Engineer: The target is ATP-dependent exonuclease V subunit beta from Lacticaseibacillus.

Target sequence: MGTATHLLLQLVDLAKPITMASLRALRDQLTTTQVIAVDVAKHIDLTALIRFFETDLGRLLLAKPQQVHREVPFSMLLPADHVFEALADDPGEDVLIHGIIDGYVSDEQGVTLFDYKTDHNPNTAVLVDRYRGQLNLYAQALQDLQPKPVLHRYLVFLRTGTVVDLVASGAGK

Starting minibinder: MGVFDRMLLTAIRAGRELAPRYDEFLSLKLGRDDNFYVIFRKGNRVFIWRVDLDNNVTFDRDMLLSDYHP

A model of the two together, with the target as the first chain:
């Protein structure tokens, strides 16, 4: 379910209106071409996707479709002894991490990072604590990939419709 | 230590502990399901271990190296 929802969000045409009709058409296309199983596809909450695109962040993506980068692969070399005190016994060993960033928007002043979450847990504070480290890692990876500052790091909780800017919640300094 | 940092630490330790069983460490990946995957090669096969939110390290799957897409 979460994987199929991410796939719709990564494939949706941001340059065209996003409606229930257009989302159903995309879902049906992916089912017909067997990219998504029919029994998985029928459980995708298309209303949650419409709700996201009505948020300020969702509207930003629709306003600047050419500046949105989705499915961004990264590789990052981390010095383990600088990241984890528990690994200080073996300092100097670097760790190579690979991943894929859901997306970012590139503006003249900087970059807005975002990541979609399909968690069932309604407790936003628990989920923010769970995922803050991941988005901090993504922000560092983006800083290595391009010269502009990462100005915002958004967690998008699709099931509740809540969009949290980690910069505003912890960094207004 | 936050939840993500603890999972990453578990994945790094699993990589070190499992490495002697295999010929080559291929990758540490953060998957789309927010699990870490520790990936090894032995001969012409790839072996993938999962580290989940509760820091459980479990064998996930293996496949031919020719079928593995990083």
């Amino acid at each position: 379910m979460g994987t199929a929802t991410h796939l719709l969000l990564q494939l949706v045409d941001l340059a065209k209106p996003i409606t229930m009709a257009s989302l159903r058409a995309l879902r049906d296309q992916l089912t017909t071409t067997q990219v998504i199983a029919v029994d998985v596809a029928k459980h995708i909450d298309l209303t949650a996707l419409i709700r996201f695109f009505e948020t300020d962040l969702g509207r930003l993506l629709l306003a600047k479709p050419q500046q949105v980068h989705r499915e961004v692969p990264f590789s990052m070399l981390l010095p383990a002894d600088h990241v984890f005190e528990a690994l200080a016994d073996d300092p100097g060993e670097d760790v190579l991490i690979h991943g894929i960033i859901d997306g970012y928007v590139s503006d003249e002043q900087g970059v807005t990072l975002f990541d979609y979450k399909t968690d069932h847990n309604p407790n936003t504070a628990v989920l923010v604590d769970r995922y803050r480290g991941q988005l901090n890692l993504y922000a560092q990876a983006l800083q290595d990939l391009q010269p502009k500052p990462v100005l915002h790091r958004y967690l998008v909780f699709l099931r509740t419709g809540t969009v949290v800017d980690l910069v505003a919640s912890g960094a207004g300094k | 230590m936050g939840v993500f940092d603890r999972m990453l630490l578990t994945a790094i330790r699993a990589g070190r502990e499992l490495a002697p069983r295999y010929d080559e460490f291929l990758s540490l990946k953060l998957g789309r399901d927010d699990n870490f995957y520790v990936i090894f090669r032995k001969g012409n096969r790839v072996f993938i271990w999962r580290v989940d939110l509760d820091n459980n390290v479990t064998f996930d799957r293996d496949m031919l190296l020719s079928d593995y897409h990083p």

Analyst: Every structure and outcome here is computed, and no affinity is measured.

Engineer: What does D34->S do to the starting binder?

Analyst: Predicted binding is unchanged. The binder's D34, on its second strand, forms a salt bridge with target K117, hydrogen-bonds to Q134 and rests against Y131. Serine keeps these partners, reaching K117 through a hydrogen bond, so the charge seems dispensable. The starting design remains the parent.

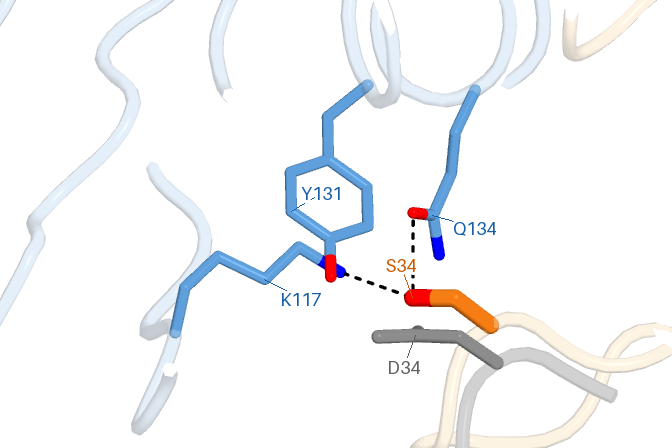
D34->S beside target K117, Y131 and Q134, with the old side chain gray, the new one orange and target residues blue. In every panel, a dashed line is a polar contact in that particular model; the discussion ignores those that don't recur across predictions.

Engineer: What about R13->K/R16->I, in the first helix?

Analyst: Predicted affinity falls. Position 13 only grazes the target either way. The binder's R16, however, pairs with target D90 and E93, whereas isoleucine just leans on L87. Losing those salt bridges is the likelier cause, though the mutations come together.

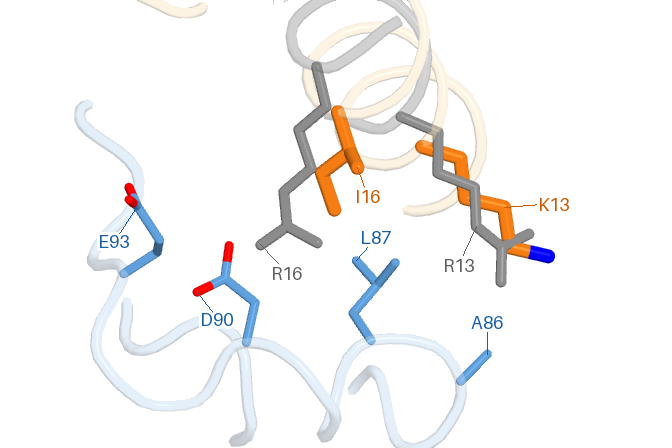
R13->K/R16->I near target A86, L87, D90 and E93.

Engineer: And L9->I/R13->Y in the same helix?

Analyst: The calculation shows no real preference. The binder's L9 lies against target F84, A86 and L87. Isoleucine keeps only F84, while the new tyrosine covers L87, so one may compensate for the other. Neither is kept.

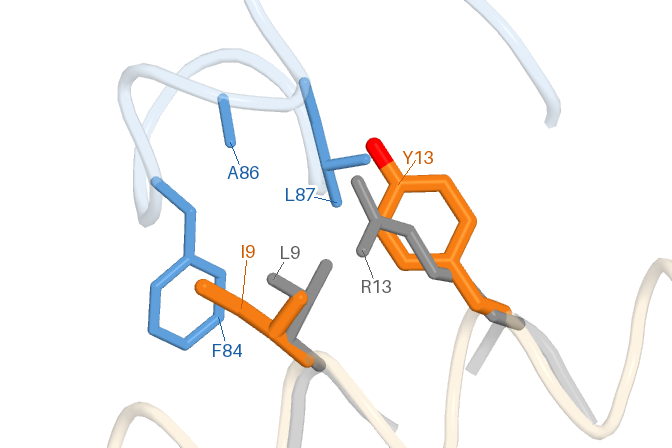
L9->I/R13->Y near target F84, A86 and L87.

Engineer: How does L8->Y/K29->H fare?

Analyst: Predicted binding is reduced. The binder's L8 sits against target F84 and I97. Tyrosine instead meets L78, H82 and V83 and hydrogen-bonds to the P79 backbone, while binder I12 loses F84. Position 29, on the first strand, touches target H98 either way. The larger ring may disturb the helix's fit, but this step cannot separate the mutations.

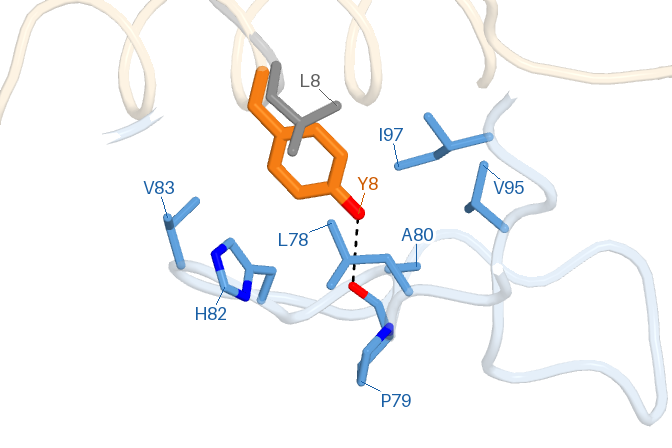
L8->Y among target L78, P79, A80, H82, V83, V95 and I97.

Engineer: What happens with the loop mutations L53->A/S66->R?

Analyst: Predicted binding is improved, and this becomes the parent. Alanine touches target R130, as leucine does, and position 66 has no lasting target contact before or after. The contacts don't explain the gain, and neither mutation can be credited alone.

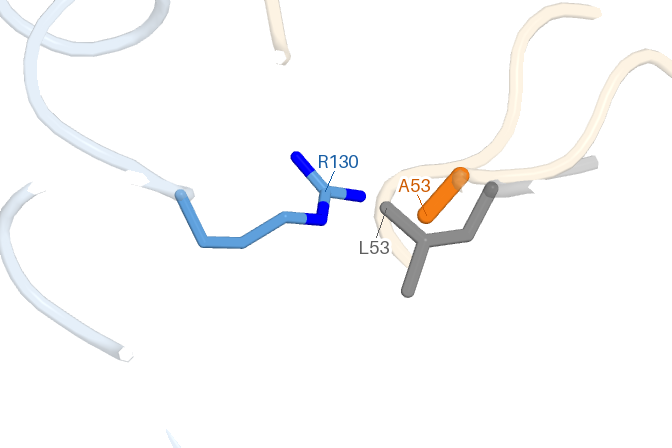
L53->A beside target R130.

Engineer: How about F4->W/L9->M, in the first helix?

Analyst: It is strongly disfavored by the calculation. Tryptophan meets the same target residues as phenylalanine: G133, Q134 and L137. Methionine keeps target F84 but loses L87, and binder L8 leaves target I97. Since other replacements at position 9 need not be costly, as with isoleucine, I suspect tryptophan is too bulky against the target helix, but it isn't isolated.

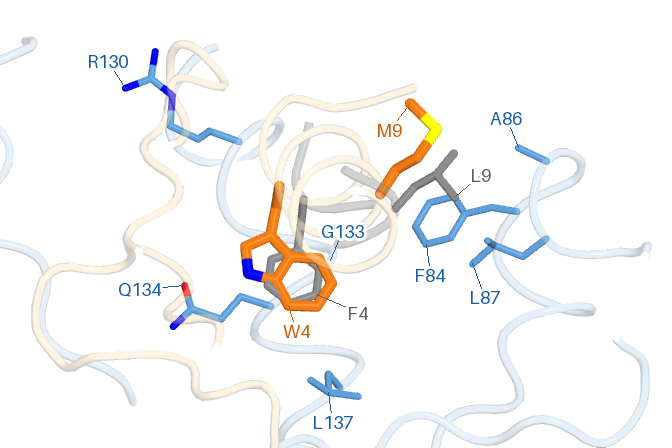
F4->W/L9->M near target F84, A86, L87, R130, G133, Q134 and L137.

Engineer: What does K29->N do?

Analyst: Predicted affinity rises, so it joins L53->A/S66->R in the parent. Lysine only brushes target H98, while the shorter, neutral asparagine settles against it. Binder L8 shifts from target I97 to L78, binder I12 gains target A80, and binder S27 gains target L96. That suggests a better seating of both helix and strand.

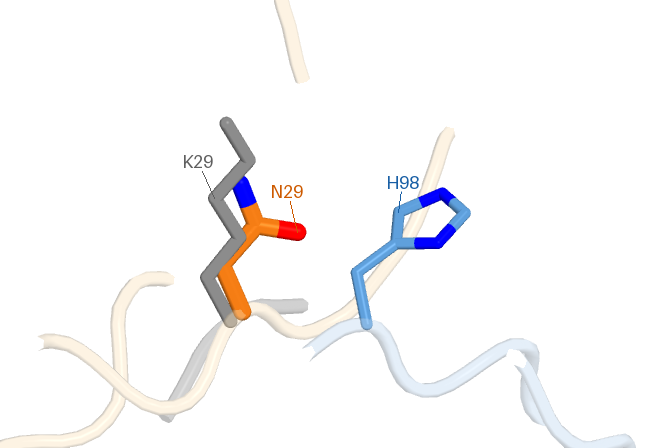
K29->N beside target H98.

Engineer: And R16->N/A53->R?

Analyst: Predicted affinity falls sharply. The binder's R16 holds target D90 by a salt bridge and a hydrogen bond to its backbone, while asparagine makes no stable contact. The new R53 also puts a positive charge beside target R130. Either could hurt, and the packing just gained on target L78, A80 and L96 disappears.

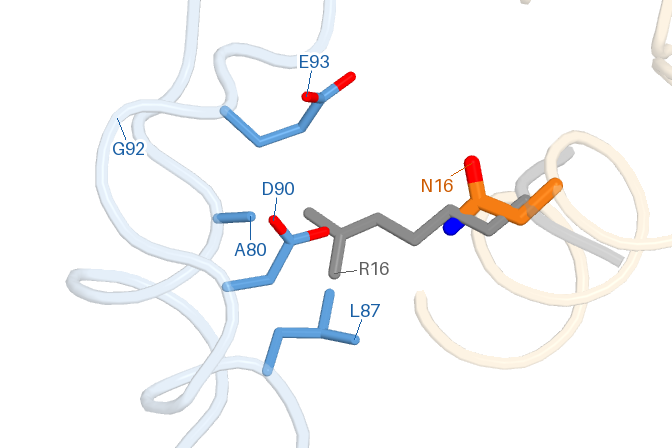
R16->N near target A80, L87, D90, G92 and E93.

Engineer: What about R32->I, in the loop after the first strand?

Analyst: The calculation disfavors it. The binder's R32 forms a salt bridge with target E71, whereas isoleucine merely skims target T3. Binder L8 and S27 also lose target L78 and L96. A hydrophobic side chain probably leaves the acid without a suitable partner.

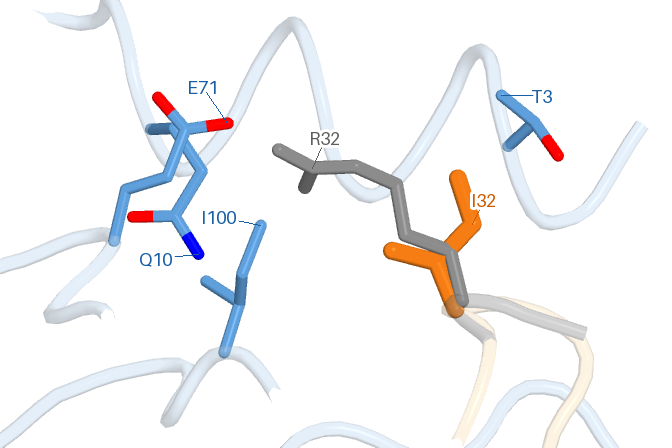
R32->I near target T3, Q10, E71 and I100.

Engineer: What does R16->Q do by itself?

Analyst: Predicted binding is greatly reduced. Glutamine hardly reaches target L87 and D90, and both of arginine's bonds to D90 vanish. Binder L8 and I12 also let go of target L78 and A80. This step isolates position 16, and suggests that arginine's length and charge help anchor the helix.

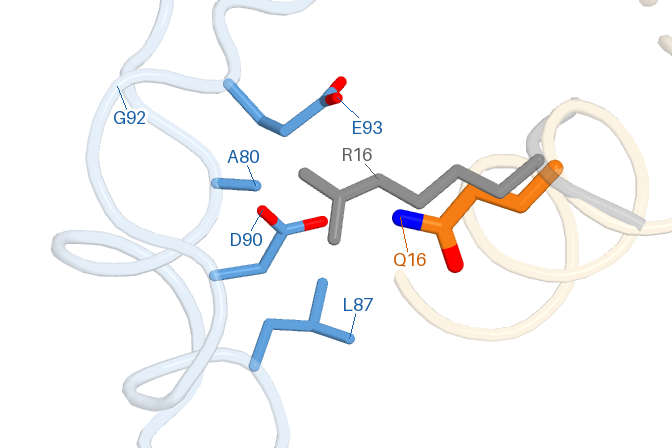
R16->Q near target A80, L87, D90, G92 and E93.

Engineer: How does L26->M/L28->M, on the first strand, turn out?

Analyst: Predicted affinity drops. Position 26 has only a glancing contact with target L96 either way. M28 keeps leucine's packing on target V95 and its backbone hydrogen bonds to L96 and H98, and adds I97. The contacts don't account for the loss, though methionine's flexibility might.

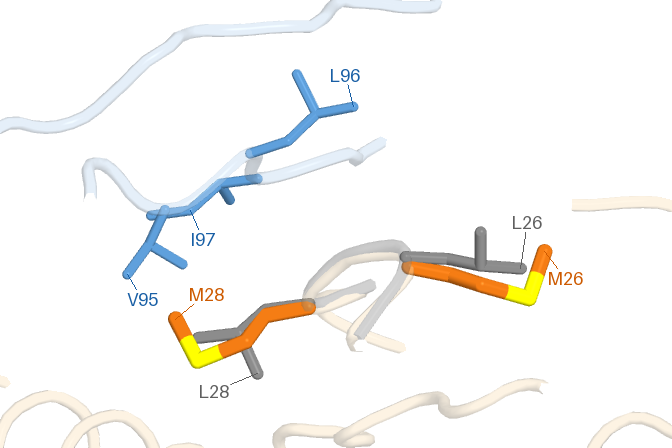
L26->M/L28->M beside target V95, L96 and I97.

Engineer: And D34->E?

Analyst: Predicted binding holds level, and the parent stays. Glutamate keeps the salt bridge to target K117 and hydrogen-bonds to Y131 instead of Q134, but approaches the acidic D115 and D119. Gains and repulsion may cancel. Meanwhile, binder R16 trades its salt bridge with target D90 for one with D81.

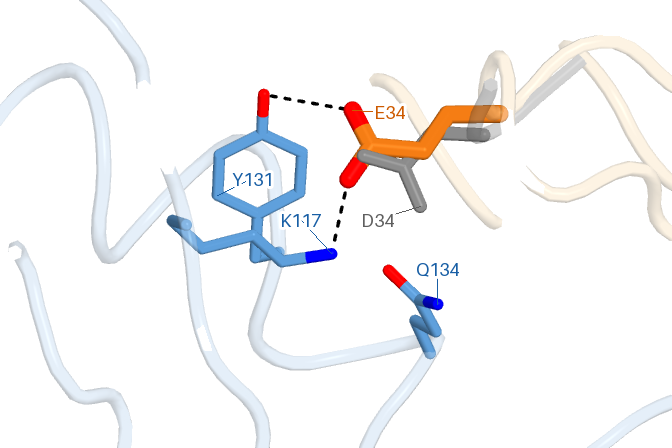
D34->E beside target K117, Y131 and Q134.

Engineer: What comes of D5->E/N29->D?

Analyst: This pair is disfavored by the calculation. Position 5, in the first helix, touches target F84 with either acid. Aspartate at 29 largely loses target H98, and the packing on L78, A80 and L96 that came with asparagine goes too. That points toward position 29, without excluding D5->E.

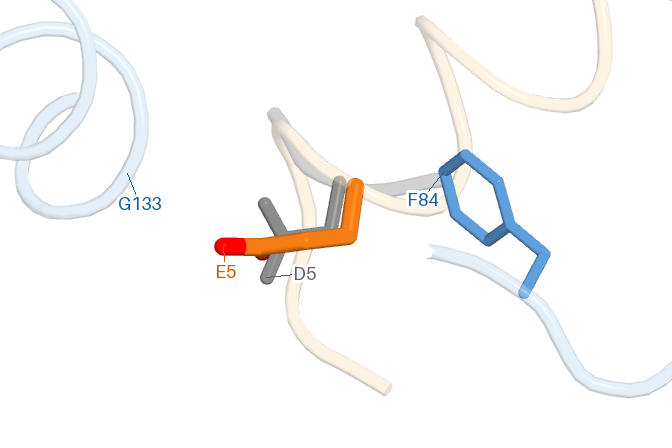
D5->E near target F84 and G133.

Engineer: What about L9->Y?

Analyst: Predicted affinity stays about the same. Tyrosine preserves leucine's contacts with target F84 and L87 and adds A86. There appears to be room for a ring here, but no net benefit, so leucine stays.

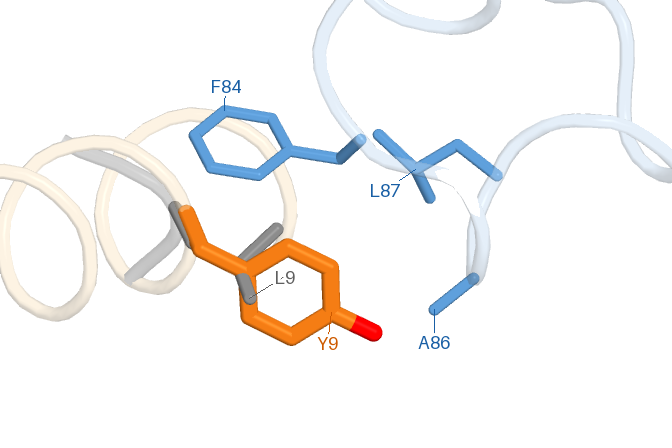
L9->Y beside target F84, A86 and L87.

Engineer: And F4->H?

Analyst: Predicted binding is much reduced. Histidine keeps target G133 and Q134 and even hydrogen-bonds to the Q134 backbone, but it loses L137. The binder's packing on target L78, A80 and L96 also goes. A smaller, polar ring apparently cannot replace phenylalanine's hydrophobic fit.

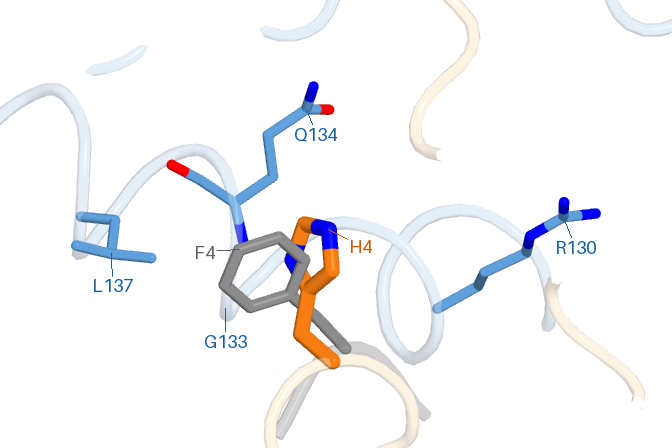
F4->H near target R130, G133, Q134 and L137.

Engineer: How does L28->I/R32->Q compare?

Analyst: Predicted binding is essentially unchanged, so neither is carried forward. Isoleucine, which suits strands, keeps target V95 and the backbone bonds to L96 and H98. Glutamine replaces the salt bridge to target E71 with a hydrogen bond. Set beside R32->I, this suggests that a polar partner for E71 may be enough.

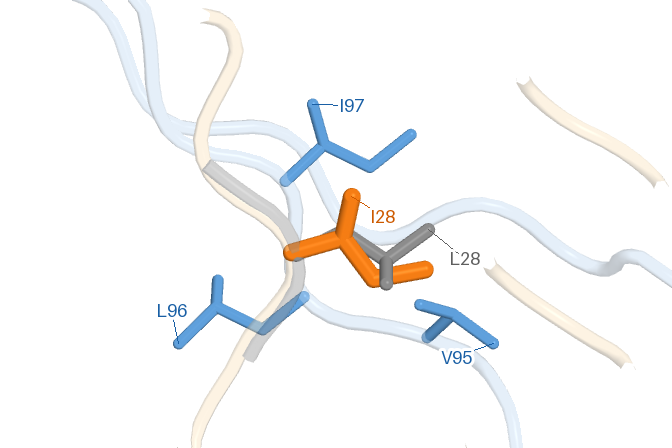
L28->I beside target V95, L96 and I97.

Engineer: What does F4->Y/R16->H do?

Analyst: Predicted affinity falls. Tyrosine retains phenylalanine's contacts with target G133, Q134 and L137. Histidine touches and hydrogen-bonds to target D90, but the salt bridge is gone. That fits the other losses at position 16, although tyrosine's hydroxyl could contribute.

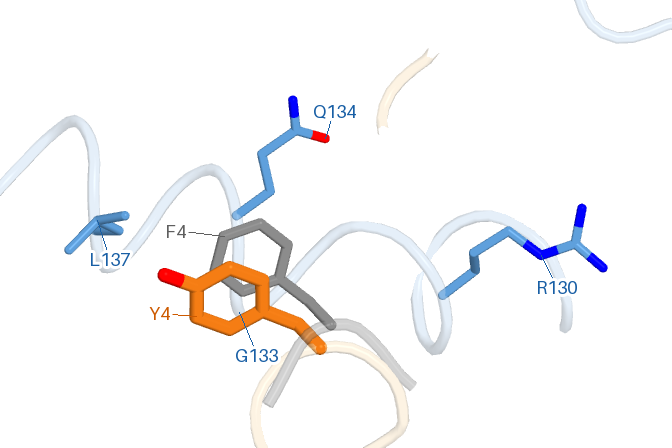
F4->Y near target R130, G133, Q134 and L137.

Engineer: Which design is best overall?

Analyst: The one carrying K29->N/L53->A/S66->R. Its predicted binding is greatly improved over the start, and its interface is modelled with confidence.

Final sequence: MGVFDRMLLTAIRAGRELAPRYDEFLSLNLGRDDNFYVIFRKGNRVFIWRVDADNNVTFDRDMLLRDYHP

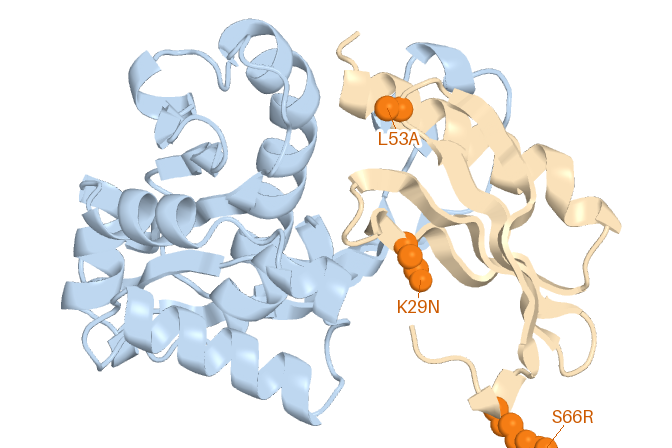
The final complex, with the target pale blue, the binder pale orange and side chains that differ from the start as orange spheres.

Engineer: What does this target want from a binder?

Analyst: The predictions favor a hydrophobic helix face beside a strand that pairs with the target's own. On the helix, they favor F4 against target G133, Q134 and L137, with L8, L9 and I12 covering the patch around target L78, F84 and L87. Position 9 also accepts tyrosine. R16 supplies a long, positive side chain for the acids around target D90, and every design replacing it is disfavored.

On the strand, the backbones of binder L28 and L30 bond to target L96 and H98, and neutral asparagine is favored at 29. Position 32 appears to need a polar partner for target E71, while 34 accepts aspartate, glutamate or serine near target K117. Alanine at 53 and arginine at 66 are favored as a pair.

The clearest things to avoid, by these predictions, are histidine at 4, glutamine at 16 and isoleucine at 32. Tryptophan or tyrosine at 4, tyrosine at 8, methionines at 26 and 28, aspartate at 29 and arginine at 53 are suspect, but are disfavored only in combinations.